Side-chain substitutions in a minibinder against a Thalassobaculum PAS domain protein

The starting design was a 68-residue helical minibinder, modelled with its second and third helices lying against a PAS domain-containing protein from Thalassobaculum. All structures and binding outcomes described here were estimated by computation, and none was measured.

Target sequence: MKSLKRSSQAGSFDDSREHDVVDHCDHPMVAGFADLWHGKRGSRAVPDRADFEFEELAPWFGHVIIMDMLEDAADFRYRLVGTAVTGFLNRDYTGRTVMESNYSGAQQKVLDTFRRPAREGRPVFRRGYVIWAVDKSWRTYQSVHCPITAGGTGIAMTIGVLYFSLDPVMAPDGLPRDHWG

Starting binder sequence: MSEEEKEIKLSEEQEKVYEEIAEKLKEKYSYISPKKLKALIKELAILYVIFGKDNKDPDYLFKFFLNN

A model of the two together, with the target as the first chain:
């Protein structure tokens, strides 16, 4: 039953509407990245790219994803996809936009991953199955993507992290399981 | 067709940083497989272009990957 929802190519209608969005993630690196983002913004709505130091990101190296927002969130371009992510997916879309990347018809779901934090001005957590990589659909992921400015007044980029489970979750009867808890 | 989007990995600035880092590090880290080393240096080069605009030595920065 539940795997049918994940295998659905669900357009932009209600089925694509944030089944994977969660209030928080229990993966300590994912939760910790949101904490870093909140610490950087302080009392502002969002932080700027310049608020982050290279060394501060070191705990997350390999798992960082950075996007440039294009044309008022009509599309996003991959600025960086960390090597742990590209190694898992066996593909690196760095330099490409979401719409020109091969997601087997899941472009709108992937695009919404970056649109939601950019439009809502806040971190957005996700947890679910890796439906955009068919041969890895038994694996789960946890992620958070966060909006940032880049020297201007408006949100221009997202920065986030993506982690995959080490063990495949059994095909669950609605409750994903991995050894993160 | 002039499509920078079709470049598989790196912009011109990132390629220059990648080559500088690779030249400095290839012999020191020869115990790391060439495929893994190339991927790590690529990620470092991109991060350096985005965030690391100080005078820090690429070897110093690369050690953050090895220790994290």
């Amino acid at each position: 039953m539940k795997s049918l929802k994940r295998s659905s190519q669900a357009g932009s209608f209600d089925d694509s509407r944030e089944h994977d969005v969660v209030d928080h993630c229990d993966h300590p690196m994912v939760a910790g990245f949101a904490d870093l983002w909140h610490g950087k913004r302080g009392s502002r709505a969002v932080p700027d790219r310049a608020d982050f130091e290279f060394e501060e990101l070191a705990p997350w190296f390999g798992h960082v994803i950075i996007m440039d927002m294009l044309e008022d969130a009509a599309d996003f371009r991959y600025r960086l996809v960390g090597t742990a992510v590209t190694g898992f997916l066996n593909r690196d879309y760095t330099g490409r936009t979401v719409m020109e990347s091969n997601y087997s018809g899941a472009q709108q779901k992937v695009l919404d991953t970056f649109r939601r934090p950019a439009r809502e001005g806040r971190p957005v957590f996700r947890r679910g199955y890796v439906i955009w990589a068919v041969d890895k659909s038994w694996r789960t992921y946890q992620s958070v993507h966060c909006p940032i400015t880049a020297g201007g007044t408006g949100i221009a980029m997202t920065i986030g992290v993506l982690y995959f489970s080490l063990d495949p979750v059994m095909a669950p009867d609605g409750l994903p399981r991995d050894h993160w808890g | 067709m002039s499509e920078e989007e079709k470049e598989i990995k790196l912009s011109e600035e990132q390629e220059k940083v990648y080559e500088e880092i690779a030249e400095k590090l290839k012999e020191k880290y020869s115990y790391i497989s060439p495929k893994k080393l190339k991927a790590l240096i690529k990620e470092l080069a991109i991060l350096y272009v985005i965030f690391g605009k100080d005078n820090k030595d690429p070897d110093y920065l690369f050690k953050f990957f090895l220790n994290n």

On the binder's second helix, L44, I46, L47, I50 and F51 covered a largely nonpolar target surface that included F54, L57, F61, I66 and L80. Binder E43 hydrogen-bonded to target G62 and T83. From the third helix, L61, F64 and F65 extended the contact over target F54, E55, A58 and F61. Two salt bridges joined binder K42 to target D92 and binder K56 to target E55. Each new design was made from, and compared with, the best so far, called the reference.

The first design carried L44→M, at a second-helix leucine that rested against target F54. Predicted affinity held about level, and the reference stayed as it was. The methionine reached target F61 as well as F54. A longer, more flexible nonpolar chain apparently fitted here, but the added contact brought no clear benefit.

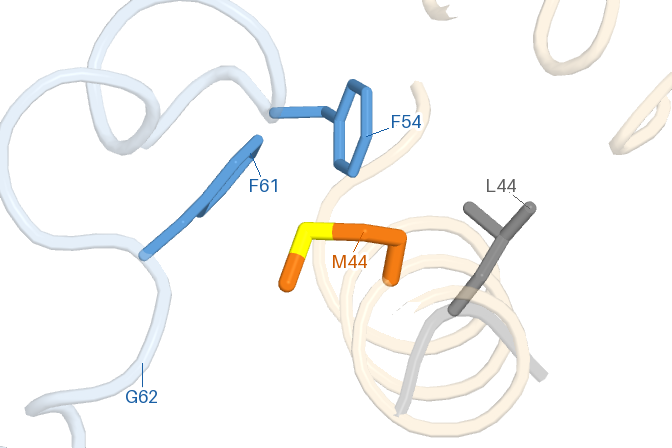
L44→M beside target F54, F61 and G62, with the old side chain in gray, the new one in orange and the target's residues in blue. Dashes in these pictures mark polar contacts in a single prediction; the description keeps to bonds found in a majority of the models.

The substitution D54→E lengthened an acidic side chain in the loop after the binder's second helix, where the aspartate had no lasting contact with the target. After this change the binder was predicted to bind more tightly, and the design became the reference. The glutamate lay near target E53, a pairing of like charges that would not explain a gain. Elsewhere, binder N68 formed a hydrogen bond to the backbone of target A58, so the benefit may have been indirect.

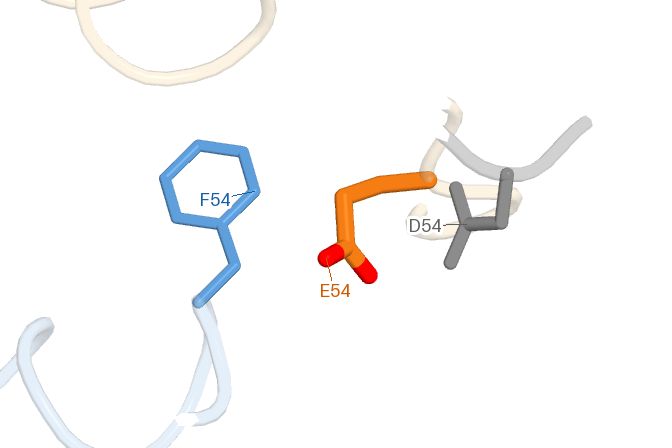
D54→E, shown with target F54.

In the binder's third helix, P58→E replaced a proline that did not engage the target. Relative to the reference, this weakened the predicted association, and the proline was kept. The glutamate made no contact either. Proline restricts the backbone and often suits the start of a helix, so its loss may have loosened the local structure.

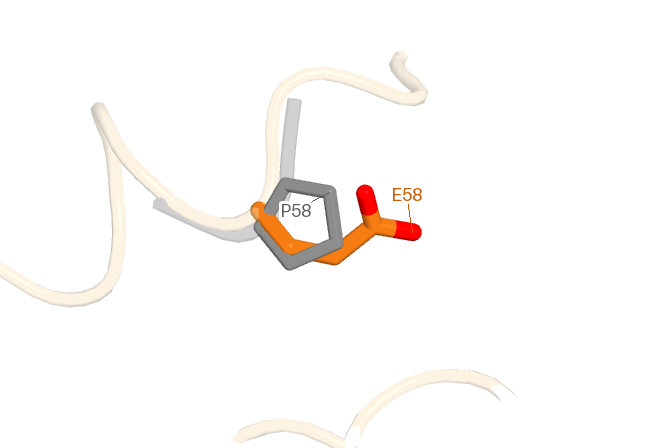
P58→E, with no target residue near enough to draw.

Near the binder's N-terminus, E4→I replaced a glutamate that only grazed target R91, D92 and Y93. The computed binding was weaker than that of the reference, and the substitution was dropped. The isoleucine brushed target R96, and the binder shifted on the target. Binder K53 gained contacts with target E53 and the backbone of A50, while binder N68 lost its hydrogen bond to target A58. The cost may have come from this rearrangement more than from any one contact.

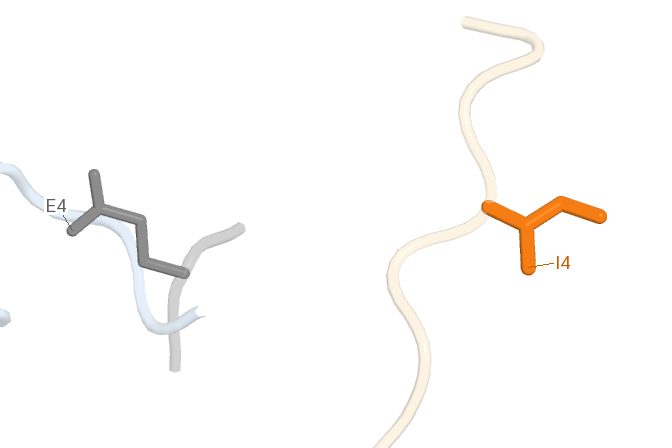
E4→I, with the earlier binder overlaid on the new pose and no target residue near enough to draw.

The next design carried F65→L, at a third-helix phenylalanine that lay against target F61 and G62. With leucine in place, the target was predicted to be engaged better, and this design became the reference. The leucine retained the contact with target F61 but no longer touched G62. A smaller nonpolar side chain may have fitted more easily beside the target's aromatic ring.

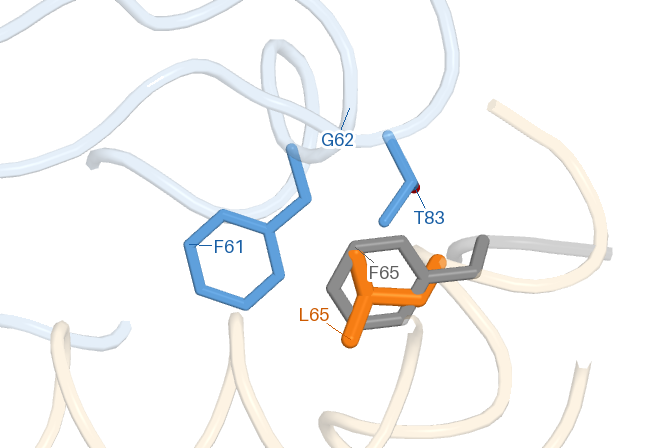
F65→L, shown with target F61, G62 and T83.

Two third-helix substitutions, L61→N and F62→L, were then made together. Binder L61 had touched target F54, E55 and F61, whereas binder F62 had no stable target contact. The pair gave what was likely a far poorer binder than the reference and was discarded. The asparagine still met target F54 and F61 but lost E55, the new leucine stayed clear of the target, and binder L44 gained contact with target F61. A polar amide among aromatic rings, or reduced packing within the binder, could have contributed, but this design could not separate the two.

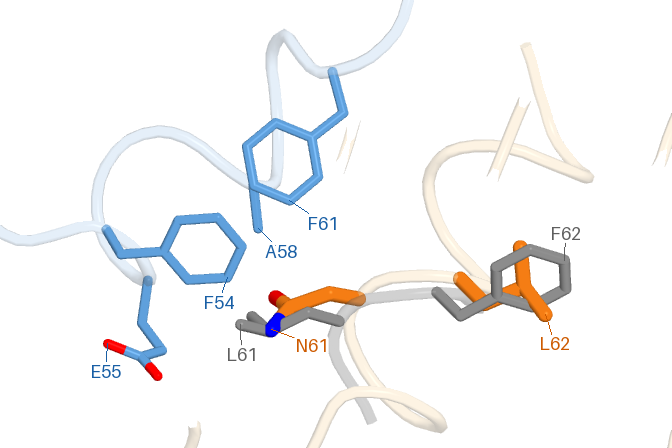
L61→N and F62→L, shown with target F54, E55, A58 and F61.

Another design combined L61→N with I8→L. Binder I8, in the N-terminal loop, had rested on target T94, and binder L61 on target F54, E55 and F61. As a result of the two substitutions, predicted affinity was about unchanged, and neither was adopted. L8 kept the contact with target T94, while N61 touched only target F54. Binder K53 now lay against target F54 and formed a salt bridge with target E55, perhaps offsetting the lost packing. Asparagine at binder position 61 was thus tolerable in at least one setting.

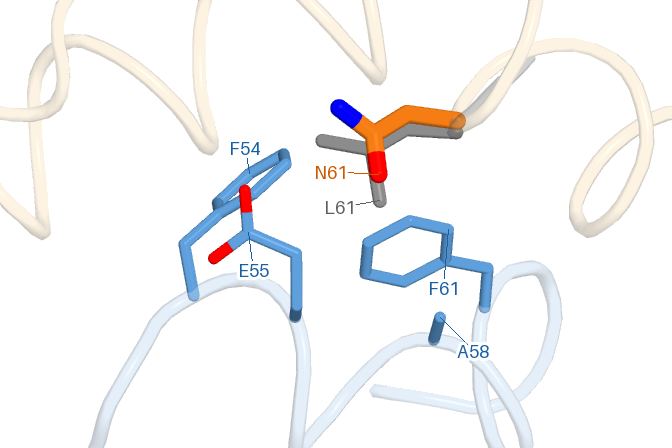
L61→N, shown with target F54, E55, A58 and F61.

The substitution D57→K reversed a charge just before the binder's third helix, at an aspartate with no persistent target contact. After this change the binder was expected to bind much more loosely, and the aspartate was retained. The lysine did not reach the target, but the pose moved. Binder L61 lost target E55 and F61, while binder Y60 hydrogen-bonded to target E55 and binder L44 met target F61. Aspartate often caps the start of a helix, and losing such a cap could have displaced the third helix.

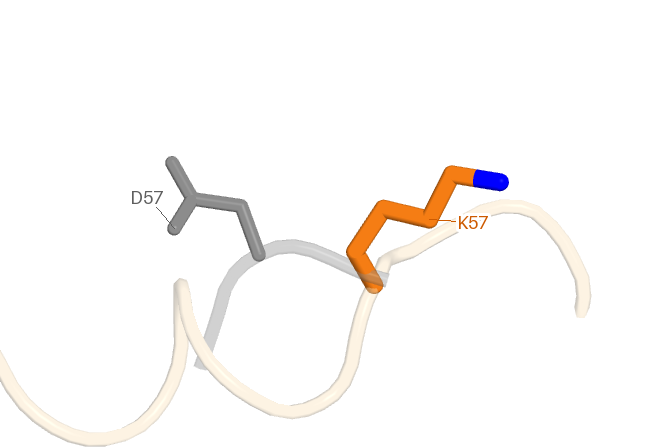
D57→K, with the earlier binder overlaid on the new pose and no target residue near enough to draw.

In the second helix, E43→H replaced a glutamate that hydrogen-bonded to the backbone of target G62 and T83 and to the T83 side chain, while lying against L80, G82 and T83. The substitution greatly weakened the predicted association relative to the reference and was rejected. Histidine kept the packing but exchanged those hydrogen bonds for one to the backbone of target F61. A carboxylate can accept hydrogen bonds from several directions, an arrangement the imidazole ring probably could not reproduce.

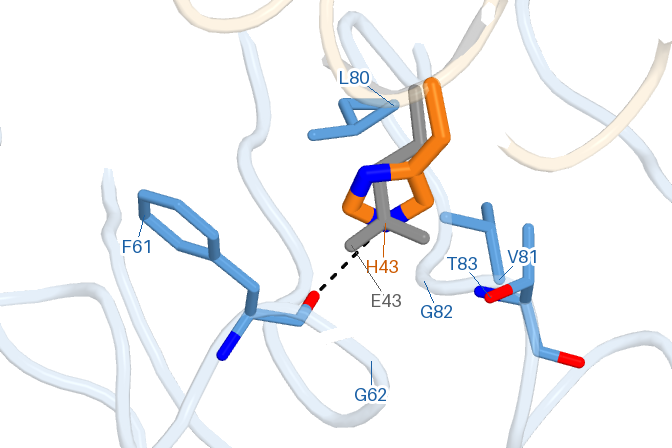
E43→H, shown with target F61, G62, L80, V81, G82 and T83.

The substitution E43→L put a nonpolar side chain in place of the same glutamate and its bonds to target G62 and T83. Computed binding fell far below that of the reference, which was retained. No reliable placement of the binder emerged, so the leucine's contacts could not be assigned. Its inability to form side-chain hydrogen bonds was a likely cause.

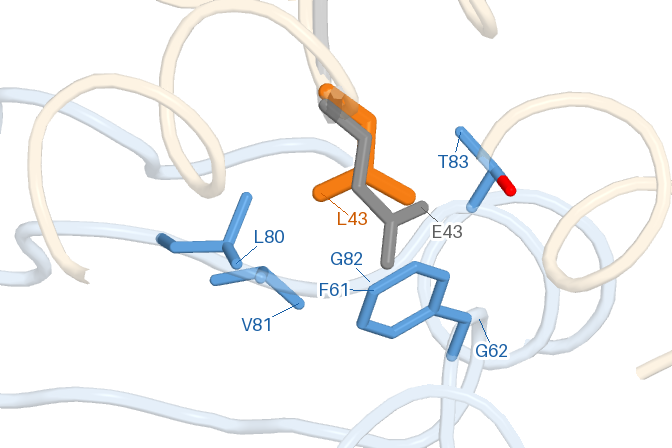
L43 of the E43→L variant overlaid on the earlier design's pose, with target F61, G62, L80, V81, G82 and T83.

One turn along the helix, L47→F enlarged a binder residue seated among target F54, F61 and L80. With phenylalanine in place, the modelled engagement was poorer, and leucine was kept. The ring preserved those contacts and added target L57 and V64, but binder L61 lost touch with target E55. The extra bulk may have crowded a site that leucine already filled, so touching more residues did not mean a better fit.

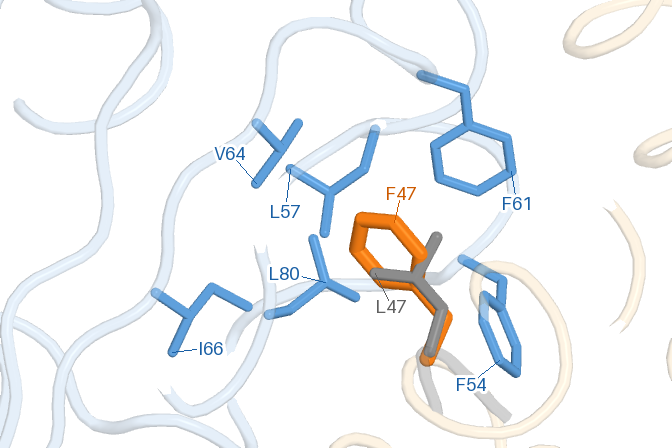
L47→F, shown with target F54, L57, F61, V64, I66 and L80.

The design with E43→I introduced a β-branched side chain at the binder glutamate that bonded to target G62 and T83. It was likely a much poorer binder than the reference and was set aside. As with leucine, the binder could not be placed with confidence. The three replacements together suggested that this site depended on the glutamate's hydrogen bonds, and that filling the space was insufficient.

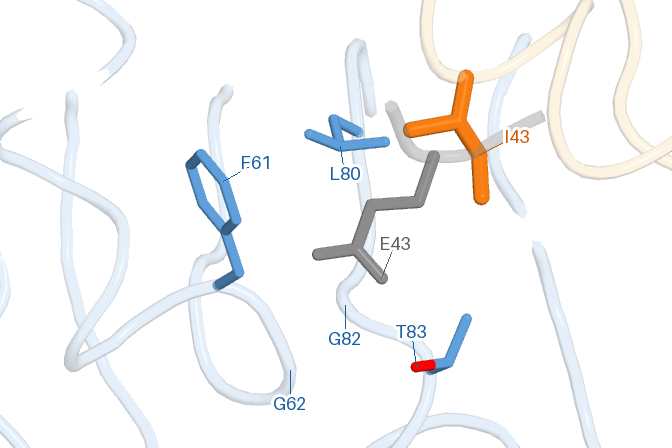
E43→I, shown with target F61, G62, L80, G82 and T83.

At the end of the binder's second helix, F51→W replaced a ring surrounded by target R49, F52, F54, L57, I66 and I159. As a result, predicted affinity decreased, and phenylalanine was retained. Tryptophan kept these neighbors except for target F52, and the backbone of binder I50 gained a hydrogen bond to target R49. The larger indole probably fitted the pocket less well, despite the new bond.

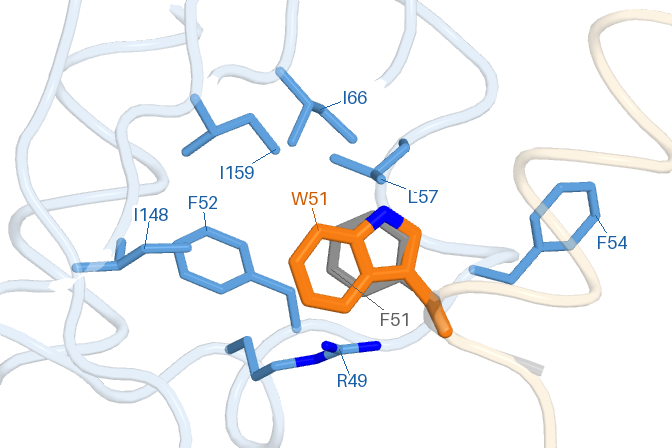
F51→W, shown with target R49, F52, F54, L57, I66, I148 and I159.

The substitution N55→T altered a binder loop residue that had no regular contact with the target. Afterward the binder was predicted to bind more tightly, and this design became the reference. The threonine also stayed off the target, so the contacts did not explain the gain. Its branched side chain may have influenced the shape of the loop.

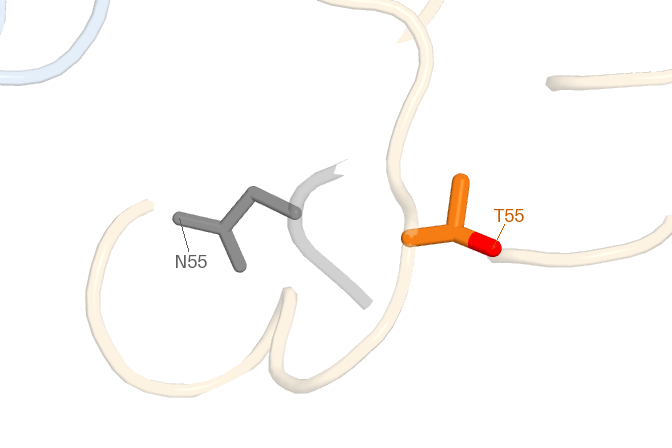
N55→T, with the earlier binder overlaid on the new pose and no target residue near enough to draw.

In the binder's first helix, Q14→E and E15→R were introduced together, at positions that had both been free of stable target contacts. The pair strengthened the predicted association relative to the reference, and both substitutions were carried forward. E14 formed a salt bridge with target R79, R15 made no target contact, and binder F51 lost its contact with target I66. The new charge pair was a plausible source of the gain, although neither substitution was tested alone.

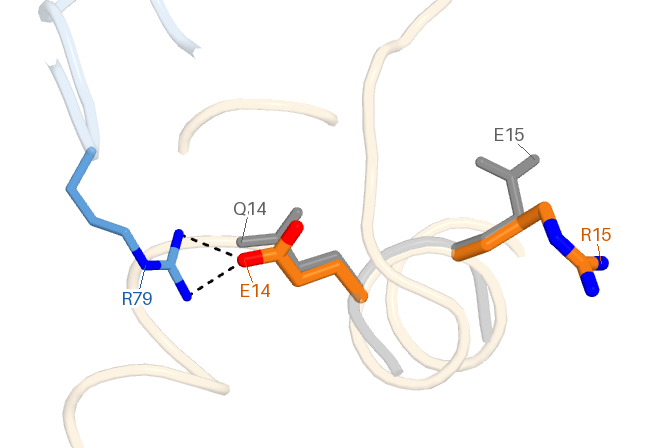
Q14→E and E15→R, shown with target R79.

The substitutions L61→N and K63→Q were combined in the third helix. Binder L61 had lain against target F54, E55 and F61, while binder K63 had not engaged the target. Computed binding was weaker than that of the reference, and both were dropped. N61 kept target F54 and F61 but lost E55, Q63 made no contact, and binder K53 gained a salt bridge with target E55. None of the three designs containing N61 had improved the prediction, but each carried a second substitution, leaving the asparagine's own effect uncertain.

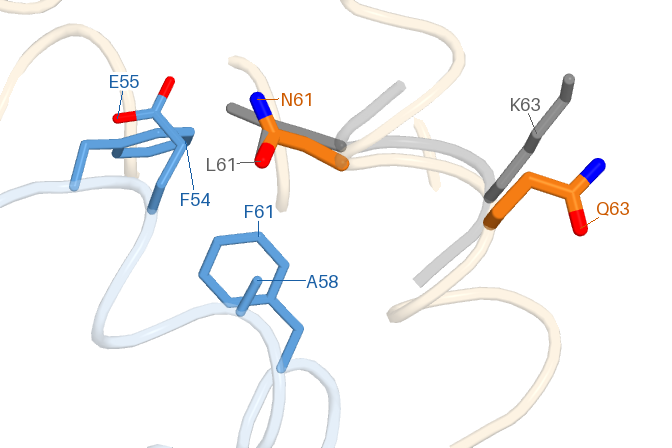
L61→N and K63→Q, shown with target F54, E55, A58 and F61.

The substitution G52→S added a side chain immediately after the binder's second helix, where the glycine had no lasting target contact. With serine in place, the target was predicted to be engaged far less well, and glycine was kept. The serine only skimmed target F54, while binder L44 gained contact with target F61 and binder K53 paired with target E53. Glycine permits backbone angles that are costly for other residues, and the turn out of the helix may have required them.

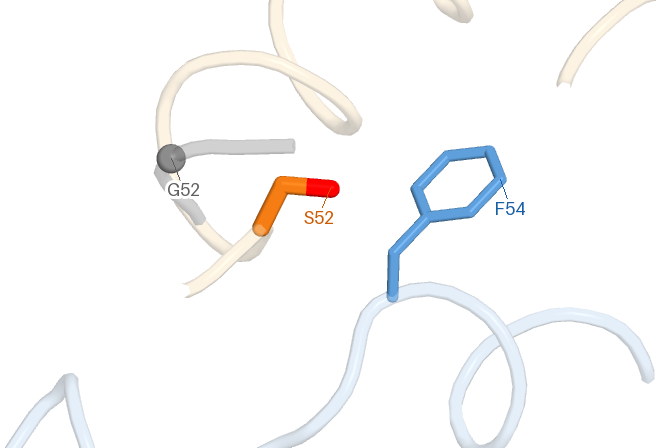
G52→S, shown with target F54.

The best design overall carried Q14→E, E15→R, D54→E, N55→T and F65→L. It was predicted to bind far better than the starting design, and its interface was modelled with confidence.

Final binder sequence: MSEEEKEIKLSEEERKVYEEIAEKLKEKYSYISPKKLKALIKELAILYVIFGKETKDPDYLFKFLLNN

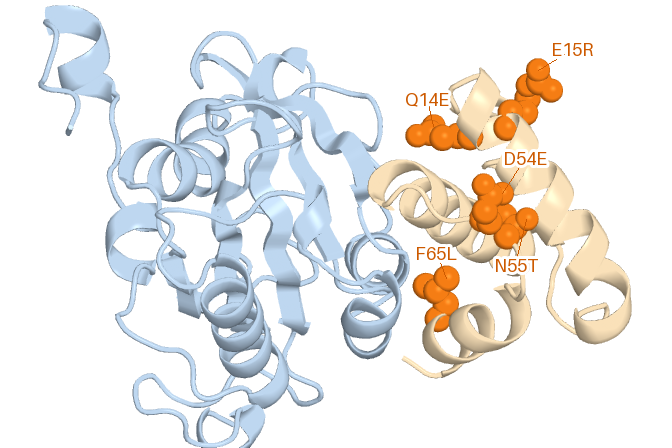
The final complex, with the target in pale blue, the binder in pale orange and the side chains that differ from the start as orange spheres.

Against this target, the predictions favored a glutamate at binder position 43, hydrogen-bonded to target G62 and T83, next to a closely fitted nonpolar surface. Binder L47 covered target F54, F61 and L80, and binder F51 met target R49, F54 and L57, with I46 and I50 packing alongside. On the third helix, leucine was preferred to phenylalanine at position 65, against target F61, and leucine remained a reasonable choice at position 61. At the edges, the favored design placed binder E14 opposite target R79 and let binder N68 hydrogen-bond to the backbone of target A58, P59 and F61. It also had glutamate and threonine at loop positions 54 and 55, for reasons the contacts left unclear. The predictions argued against histidine or aliphatic residues at binder position 43, larger rings at 47 and 51, and isoleucine at 4. They also favored preserving binder G52, D57 and P58, which probably helped shape the binding surface without steadily touching the target themselves.